# Editing a minibinder against a bacterial HEPN domain protein

A phenylalanine sits on a helix of the target, a bacterial RiboL-PSP-HEPN domain-containing protein, among leucines, an isoleucine and a methionine. Charged side chains border this oily patch, and a 68-residue minibinder lies across it. All structures and binding outcomes here are computed, and none has been tested by experiment.

Target sequence: MDYATLERDEFDAVVTGELTHYALWLEGGLDSLLCDYFLGETPRRADFLRLLLQREGLSFQDKLGIVRAMLPLFGEHAESVDLPDLLKRVDEFRMLRNALAHGRDVSEPGAGFQISIEVISRSGKEKIITITPESHAEKMRKLEELLEAVQNARKHLREKCGRG

Starting binder: MSEKELSAKEAEKKFKEQEKDVKDKASKKDLKDAEIIFKNLEKQNGSNPLKAVKILLLIMDVMVADEE

Predicted starting complex, target first:
């Protein structure tokens, strides 16, 4: 998509929507990986999704922690798809999206197609994250590559370590 | 069970009760996997062990579900 052709309100909405969709899709990839490992193809898959993976109080961060805890169970197959690095990159995106969702919009009026979000780190340090059509386009390309890598890792682990 | 927070003692008791039921129904591989997962979650949540126990309880509930 050529983000520079959007009106400002459209750009703001598209940025928010796309980041949210990739967060849901990446979390869904983790959900599928867990279902493949513990359940495989069983009638209980919907219950597992509802009771554990989609339950309020079990966060995206928690699911990353579970999959990270399972790295020894996957053994060499996790290494063959570079799962530790994929989990790190997914976690970095999760933190970025959370920071943008909870940060303060400090964009100056008339700044064009620039969104500036002030976020405060855990150490109390203030940081400005700036989003432009160009930086967002690059982020989307990288997220698309990350999602493909997660789905490929999921398929590999399902074949090598899944229940069916 | 309810959404209220469990004390560490209550969580440990509930874990041991479910572990007993799981041992009767789960394979040895599943029990070993659960132990590995729990130990690693406990490491990640060092100052919050109750969250690791809560997560493991949910996983184990699924593991013992549905023997037809």

The binder meets the target through helix 2, helix 3 and the loop between them. Each design edits the running best, initially the starting binder, and is compared with it.

## M1→A/L41→F/M63→G

Binder M1, in a loop, has no steady target contact. L41 in helix 2 rests on target I66 and A69, and M63 in helix 3 on target F38, the phenylalanine in the patch.

Predicted affinity goes down, and the starting binder stays. No reliable pose emerges. The ring at 41 may crowd its site, while glycine removes a side chain and tends to loosen a helix.

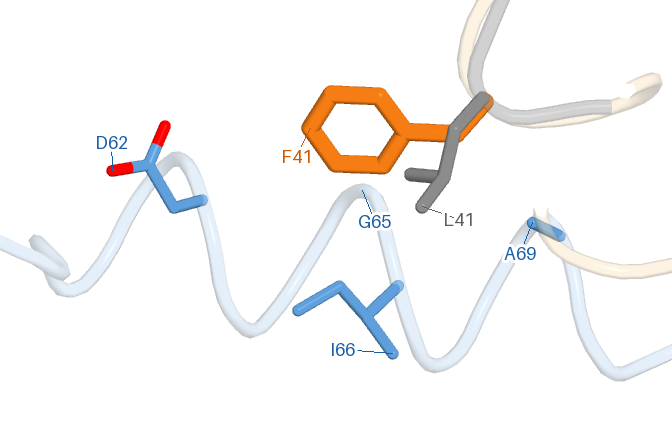
L41→F beside target G65, I66 and A69, with the old side chain gray, the new one orange and target residues blue. Each close-up shows one of several predicted models, with close polar atoms joined by dashes; the text counts only contacts that most of the models share.

## D30→Y/I37→K

In binder helix 2, D30 forms a salt bridge with target R163, and I37 nestles against target F38, M70 and L73.

This binder is predicted to hold the target far more loosely and is dropped. Its placement is uncertain. Tyrosine gives up the charge pairing, and lysine brings a charge to an oily surface; either could be costly.

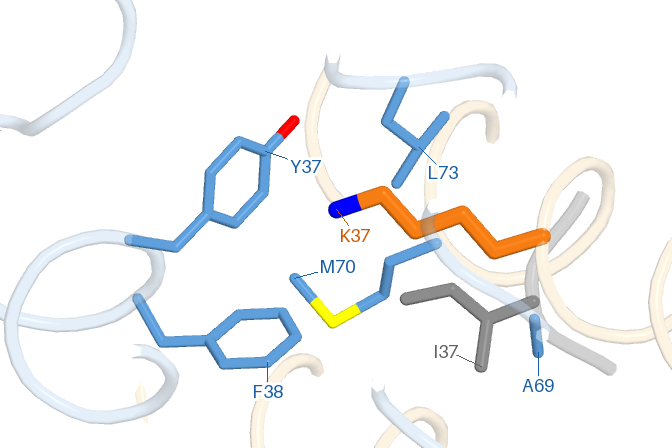
I37→K laid onto the earlier pose, near target F38, M70 and L73.

## I36→T/I55→V/V62→I

Binder I36 in helix 2 touches target L73. In helix 3, I55 lies against target D62 and I66, and V62 against target L39 and F48.

The edits bring a gain in predicted affinity, making this the running best. The pose shifts: T36 keeps target L73, V55 moves to target L58, and I62 only grazes target R44. Binder K51 gains a hydrogen bond to the target G57 backbone, while binder A52 and L56 reach target I66 and F38, respectively. The benefit may come from this reseating as a whole.

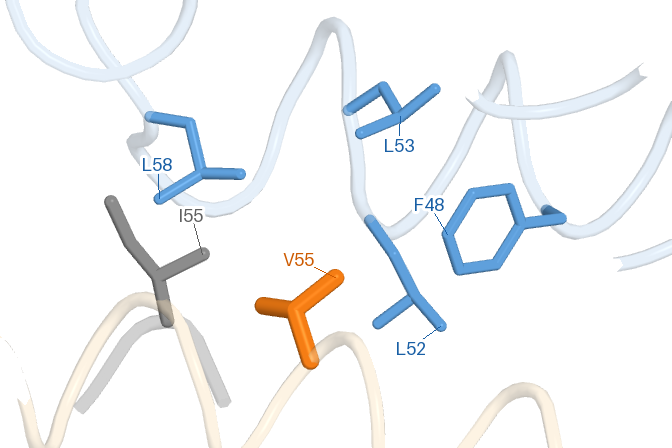
I55→V near target F48, L52 and L58, with the old binder laid onto the new pose.

## N40→D/D66→S

Binder N40 in helix 2 touches target A69 and hydrogen-bonds to its backbone. D66 in helix 3 hydrogen-bonds to target T42 and forms a salt bridge with target R44.

Modelled association is strongly disfavored relative to the running best, which stands. No dependable pose is found. Aspartate lacks asparagine's hydrogen-bond donor, and serine may be too small to replace the contacts at 66.

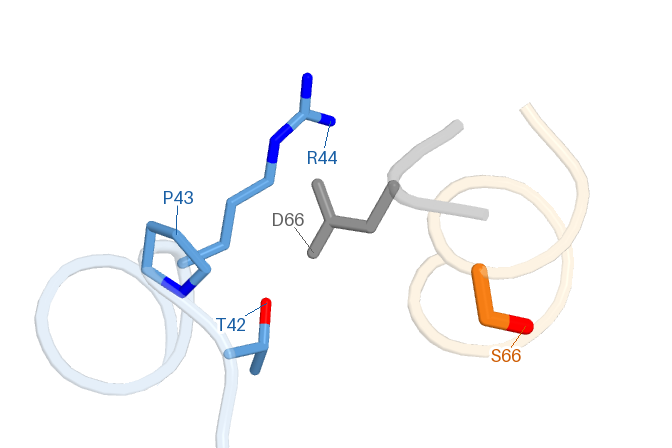
D66→S laid onto the earlier pose, near target T42 and R44.

## Q44→F/I59→L/M63→K

Binder Q44, in the loop, hydrogen-bonds to the target G65 backbone and touches target G65 and R68. In helix 3, I59 contacts target F38, L39 and F48, and M63 contacts target L39 and R163.

The computed verdict is much reduced binding, so the edits are discarded. The pose is unresolved. Phenylalanine cannot make the glutamine's hydrogen bond, and lysine may be repelled by target R163.

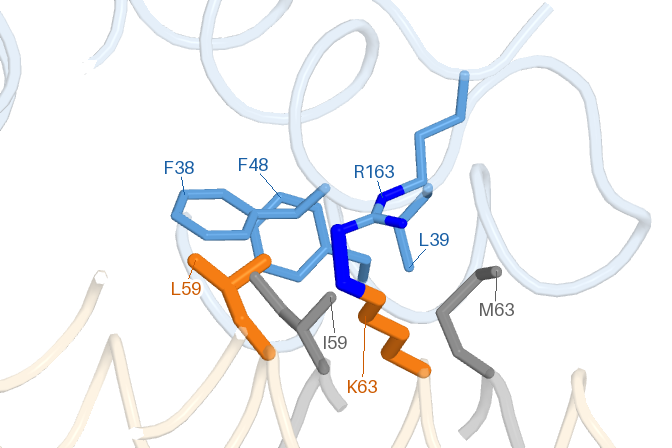
I59→L/M63→K among target F38, L39, F48 and R163.

## Q44→R/I59→M/A65→M

Binder Q44 and I59 start with those same contacts, while A65 in helix 3 has no steady partner.

Predicted affinity falls, leaving the running best unchanged. M59 reaches target L34, F38 and F48, and M65 touches target R44. Binder R44 loses the backbone hydrogen bond and lies against the like charge of target R68, a plausible source of the loss.

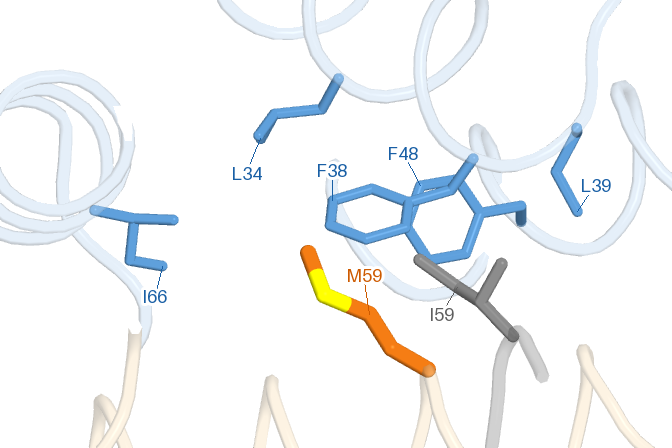
I59→M among target L34, F38, L39 and F48.

## V55→T/I59→R/D66→R

All three binder positions lie in helix 3. V55 touches target L58, I59 sits on target F38, L39 and F48, and D66 pairs with target T42 and R44.

The variant is expected to bind far more loosely and is set aside. It has no trustworthy pose. Two hydrophobic side chains turn polar, and a salt bridge gives way to possible repulsion, so several causes are plausible.

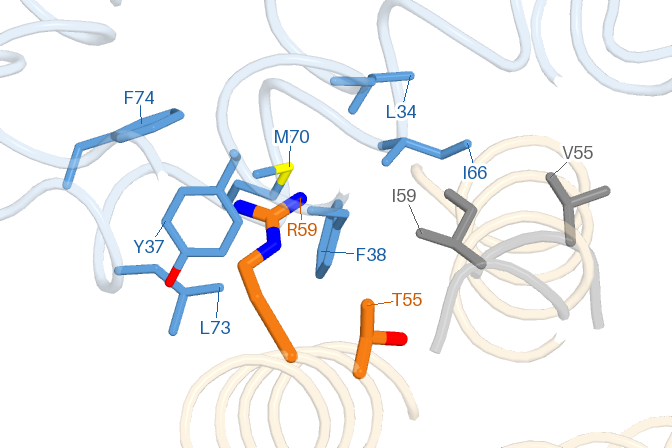
I59→R/V55→T laid onto the earlier pose, with target F38, I66 and M70.

## N40→R/L58→P/D66→L

Binder N40 bonds to the target A69 backbone. In helix 3, L58 touches target L52, and D66 engages target T42 and R44.

Predicted affinity rises, and all three edits carry forward. R40 keeps the backbone bond and extends to target P72. P58 still touches target L52, and L66 settles against target L39 and R163, so the old salt bridge is dispensable here. Binder K51, V55 and I62 gain contacts, while A52, L56 and I59 lose some. Added packing at 40 and 66 may explain the gain; the contacts do not explain why a helix accepts proline.

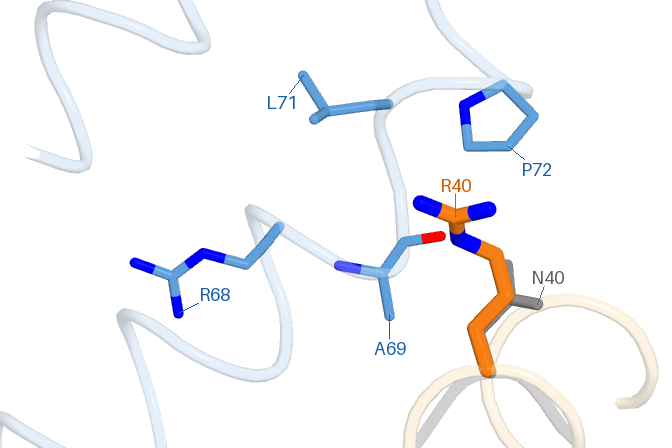
N40→R beside target R68, A69 and P72.

## I37→V/Q44→R

Binder I37 lies on target F38, M70 and L73, and Q44 bonds to the target G65 backbone.

Association is predicted to be far less favorable than for the running best, which remains. The pose shifts, with V37 on target A69, M70 and L73. Binder R44 again trades the hydrogen bond for a position beside target R68, suggesting charge repulsion.

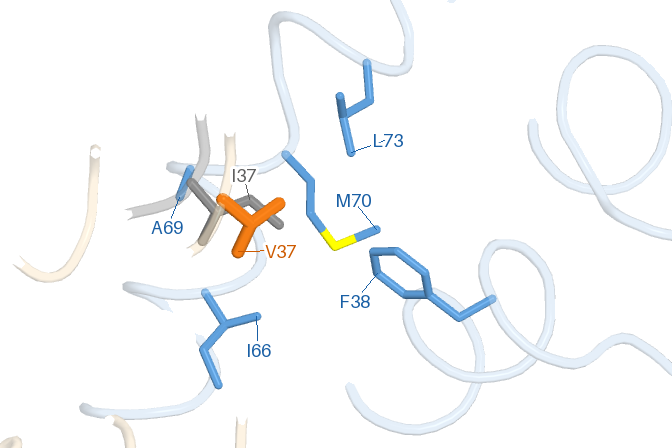
I37→V near target F38, A69, M70 and L73.

## I37→V/I59→L

Binder I37 starts on target F38, M70 and L73, while I59 now touches only target F38.

The computed verdict is improved binding, and this becomes the running best. V37 contacts target A69 and M70, and L59 spans target F38, L39 and F48. Binder D33, I62 and L66 gain target F38, R44 and T42, respectively. Leucine's different branching may fit this patch better, though neither edit is tested alone. Both also appear in earlier losses, which points suspicion at their companions there, especially Q44→R.

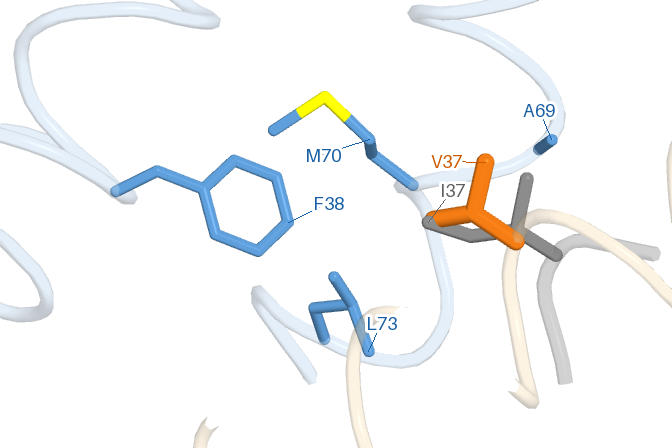
I37→V beside target A69 and M70, with F38 and L73 nearby.

## R40→L/L41→A/P58→A

Binder R40 bonds to the backbone of target R68 and A69. L41 covers target G65, I66 and A69, and P58 touches target L51.

Predicted affinity drops sharply, and the edits are rejected. No clear pose is obtained. Leucine cannot supply arginine's hydrogen bonds, and alanine at 41 probably leaves a gap.

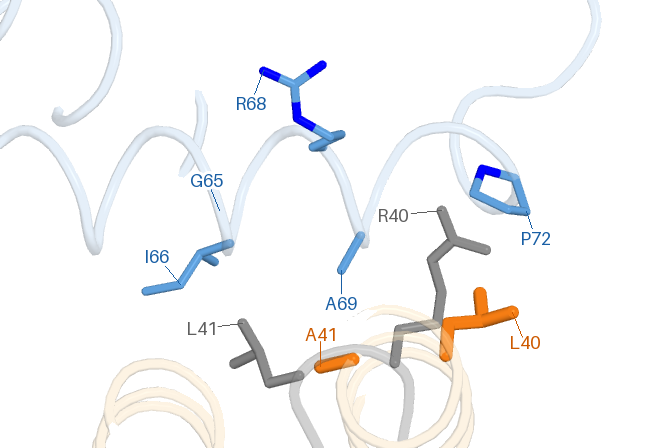
R40→L/L41→A facing target G65, I66, R68 and A69.

## D30→N/P58→W/A65→V

Binder D30 pairs with target R163, P58 touches target L51, and A65 just brushes target R44.

Modelled binding is much looser, so the running best holds. N30 keeps only a hydrogen bond to target R163, W58 lies on target R55 and L58, and V65 still brushes target R44. Binder Q44 loses target G65, and V55 loses target L58. The bulky tryptophan may displace these contacts, compounding the lost salt bridge.

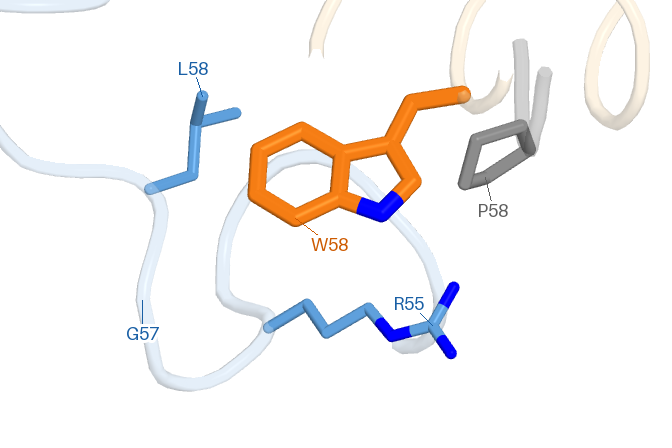
P58→W near target R55, G57 and L58, with the old binder laid onto the new pose.

## Q44→D/V55→A/L59→F

Binder Q44 bonds to target G65. V55 contacts target F48, L52, L58 and I66, and L59 contacts target F38, L39 and F48.

The result is a large loss of predicted affinity, and nothing is kept. The pose is uncertain. Aspartate removes a hydrogen-bond donor, alanine may underfill its site, and phenylalanine may overfill the neighboring one.

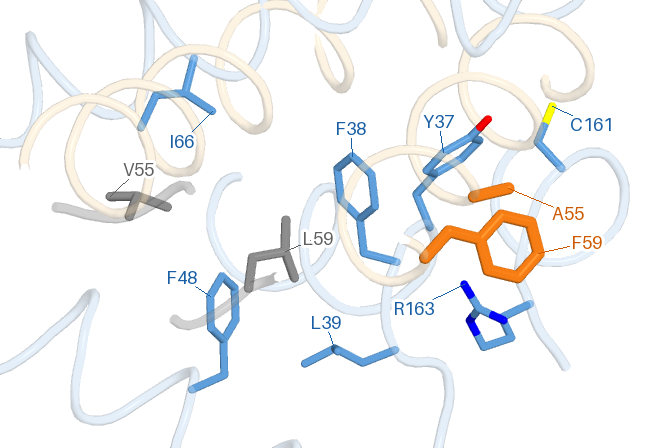
L59→F/V55→A laid onto the earlier pose, near target F38, L39, F48 and I66.

## Q44→L/L59→M/L66→F

Binder Q44 and L59 begin as above, and L66 rests on target L39, T42 and R163.

Computed association is heavily disfavored, and the running best stays. No convincing pose appears. All three new side chains are hydrophobic, but added oiliness evidently does not suffice; the lost hydrogen bond or altered shapes may be responsible.

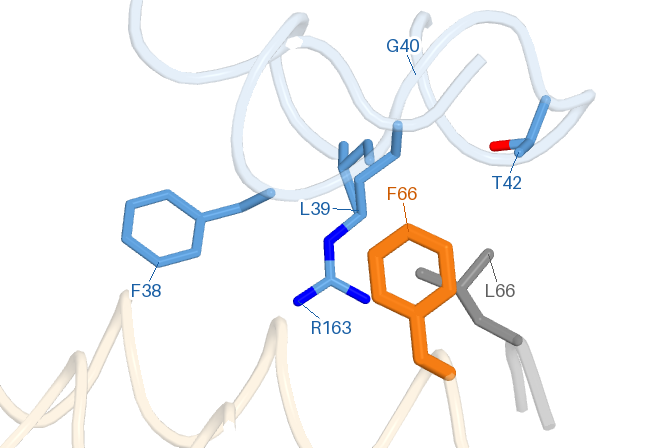
L66→F beside target L39, T42 and R163.

## D33→E/Q44→N/K51→I

Binder D33 in helix 2 hydrogen-bonds to target Y37 and touches target F38 and L73. Q44 bonds to target G65, and K51 in helix 3 forms a salt bridge with target D62.

The predicted verdict is greatly reduced binding, and the variant is dropped. Its pose is unreliable. Glutamate and asparagine preserve chemistry but change reach, which may misalign hydrogen bonds, while isoleucine cannot pair with an acid.

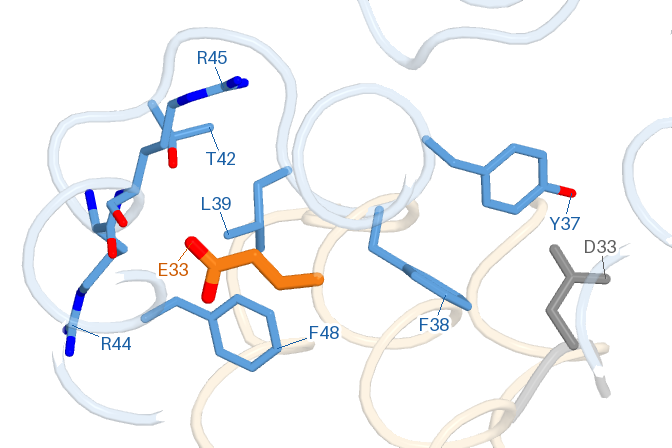
D33→E laid onto the earlier pose, near target Y37, F38 and L39.

## D30→T/T36→W/K54→E

Binder D30 pairs with target R163 and T36 touches target L73, while K54 in helix 3 has no steady contact.

Predicted affinity goes far down, and the running best stands. The binder cannot be placed with confidence. Threonine forfeits the salt bridge, and tryptophan may be too bulky beside target L73.

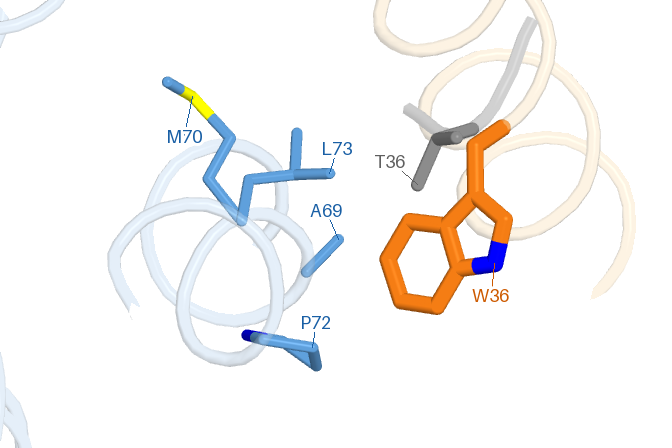
T36→W near target A69, M70, P72 and L73.

## What this target wants

The best design carries I36→T/I37→V/N40→R/I55→V/L58→P/I59→L/V62→I/D66→L. It is predicted to bind far better than the start, with a confidently modelled interface.

Final binder: MSEKELSAKEAEKKFKEQEKDVKDKASKKDLKDAETVFKRLEKQNGSNPLKAVKVLLPLMDIMVALEE

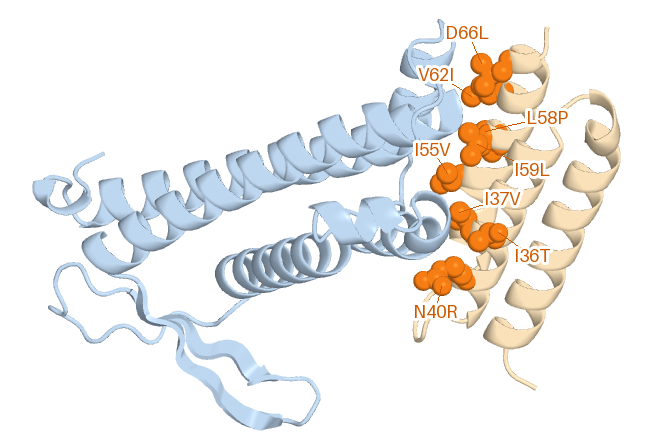
The final complex, with the target pale blue, the binder pale orange and side chains that differ from the start as orange spheres.

Because edits always come in groups, preferences at single positions are inferences. The predictions favor a center of moderately sized hydrophobic side chains. Binder V37 and L41 cover the target helix bearing I66, A69 and M70. Binder V55, L59, I62, M63 and L66 together cover the surface around target F38, L39 and F48.

Around this center, the predictions favor polar groups with the right charge and reach: binder D30 for target R163, K29 and D33 for target Y37, and K51 for target D62. Binder R40 and Q44 supply hydrogen bonds to the target backbone, and every design replacing Q44 fares worse.

The patterns to avoid are charges at binder positions 37 and 59, a positive side chain at 44 facing target R68, large rings in place of compact contact residues, and truncation at 41, 55 or 63.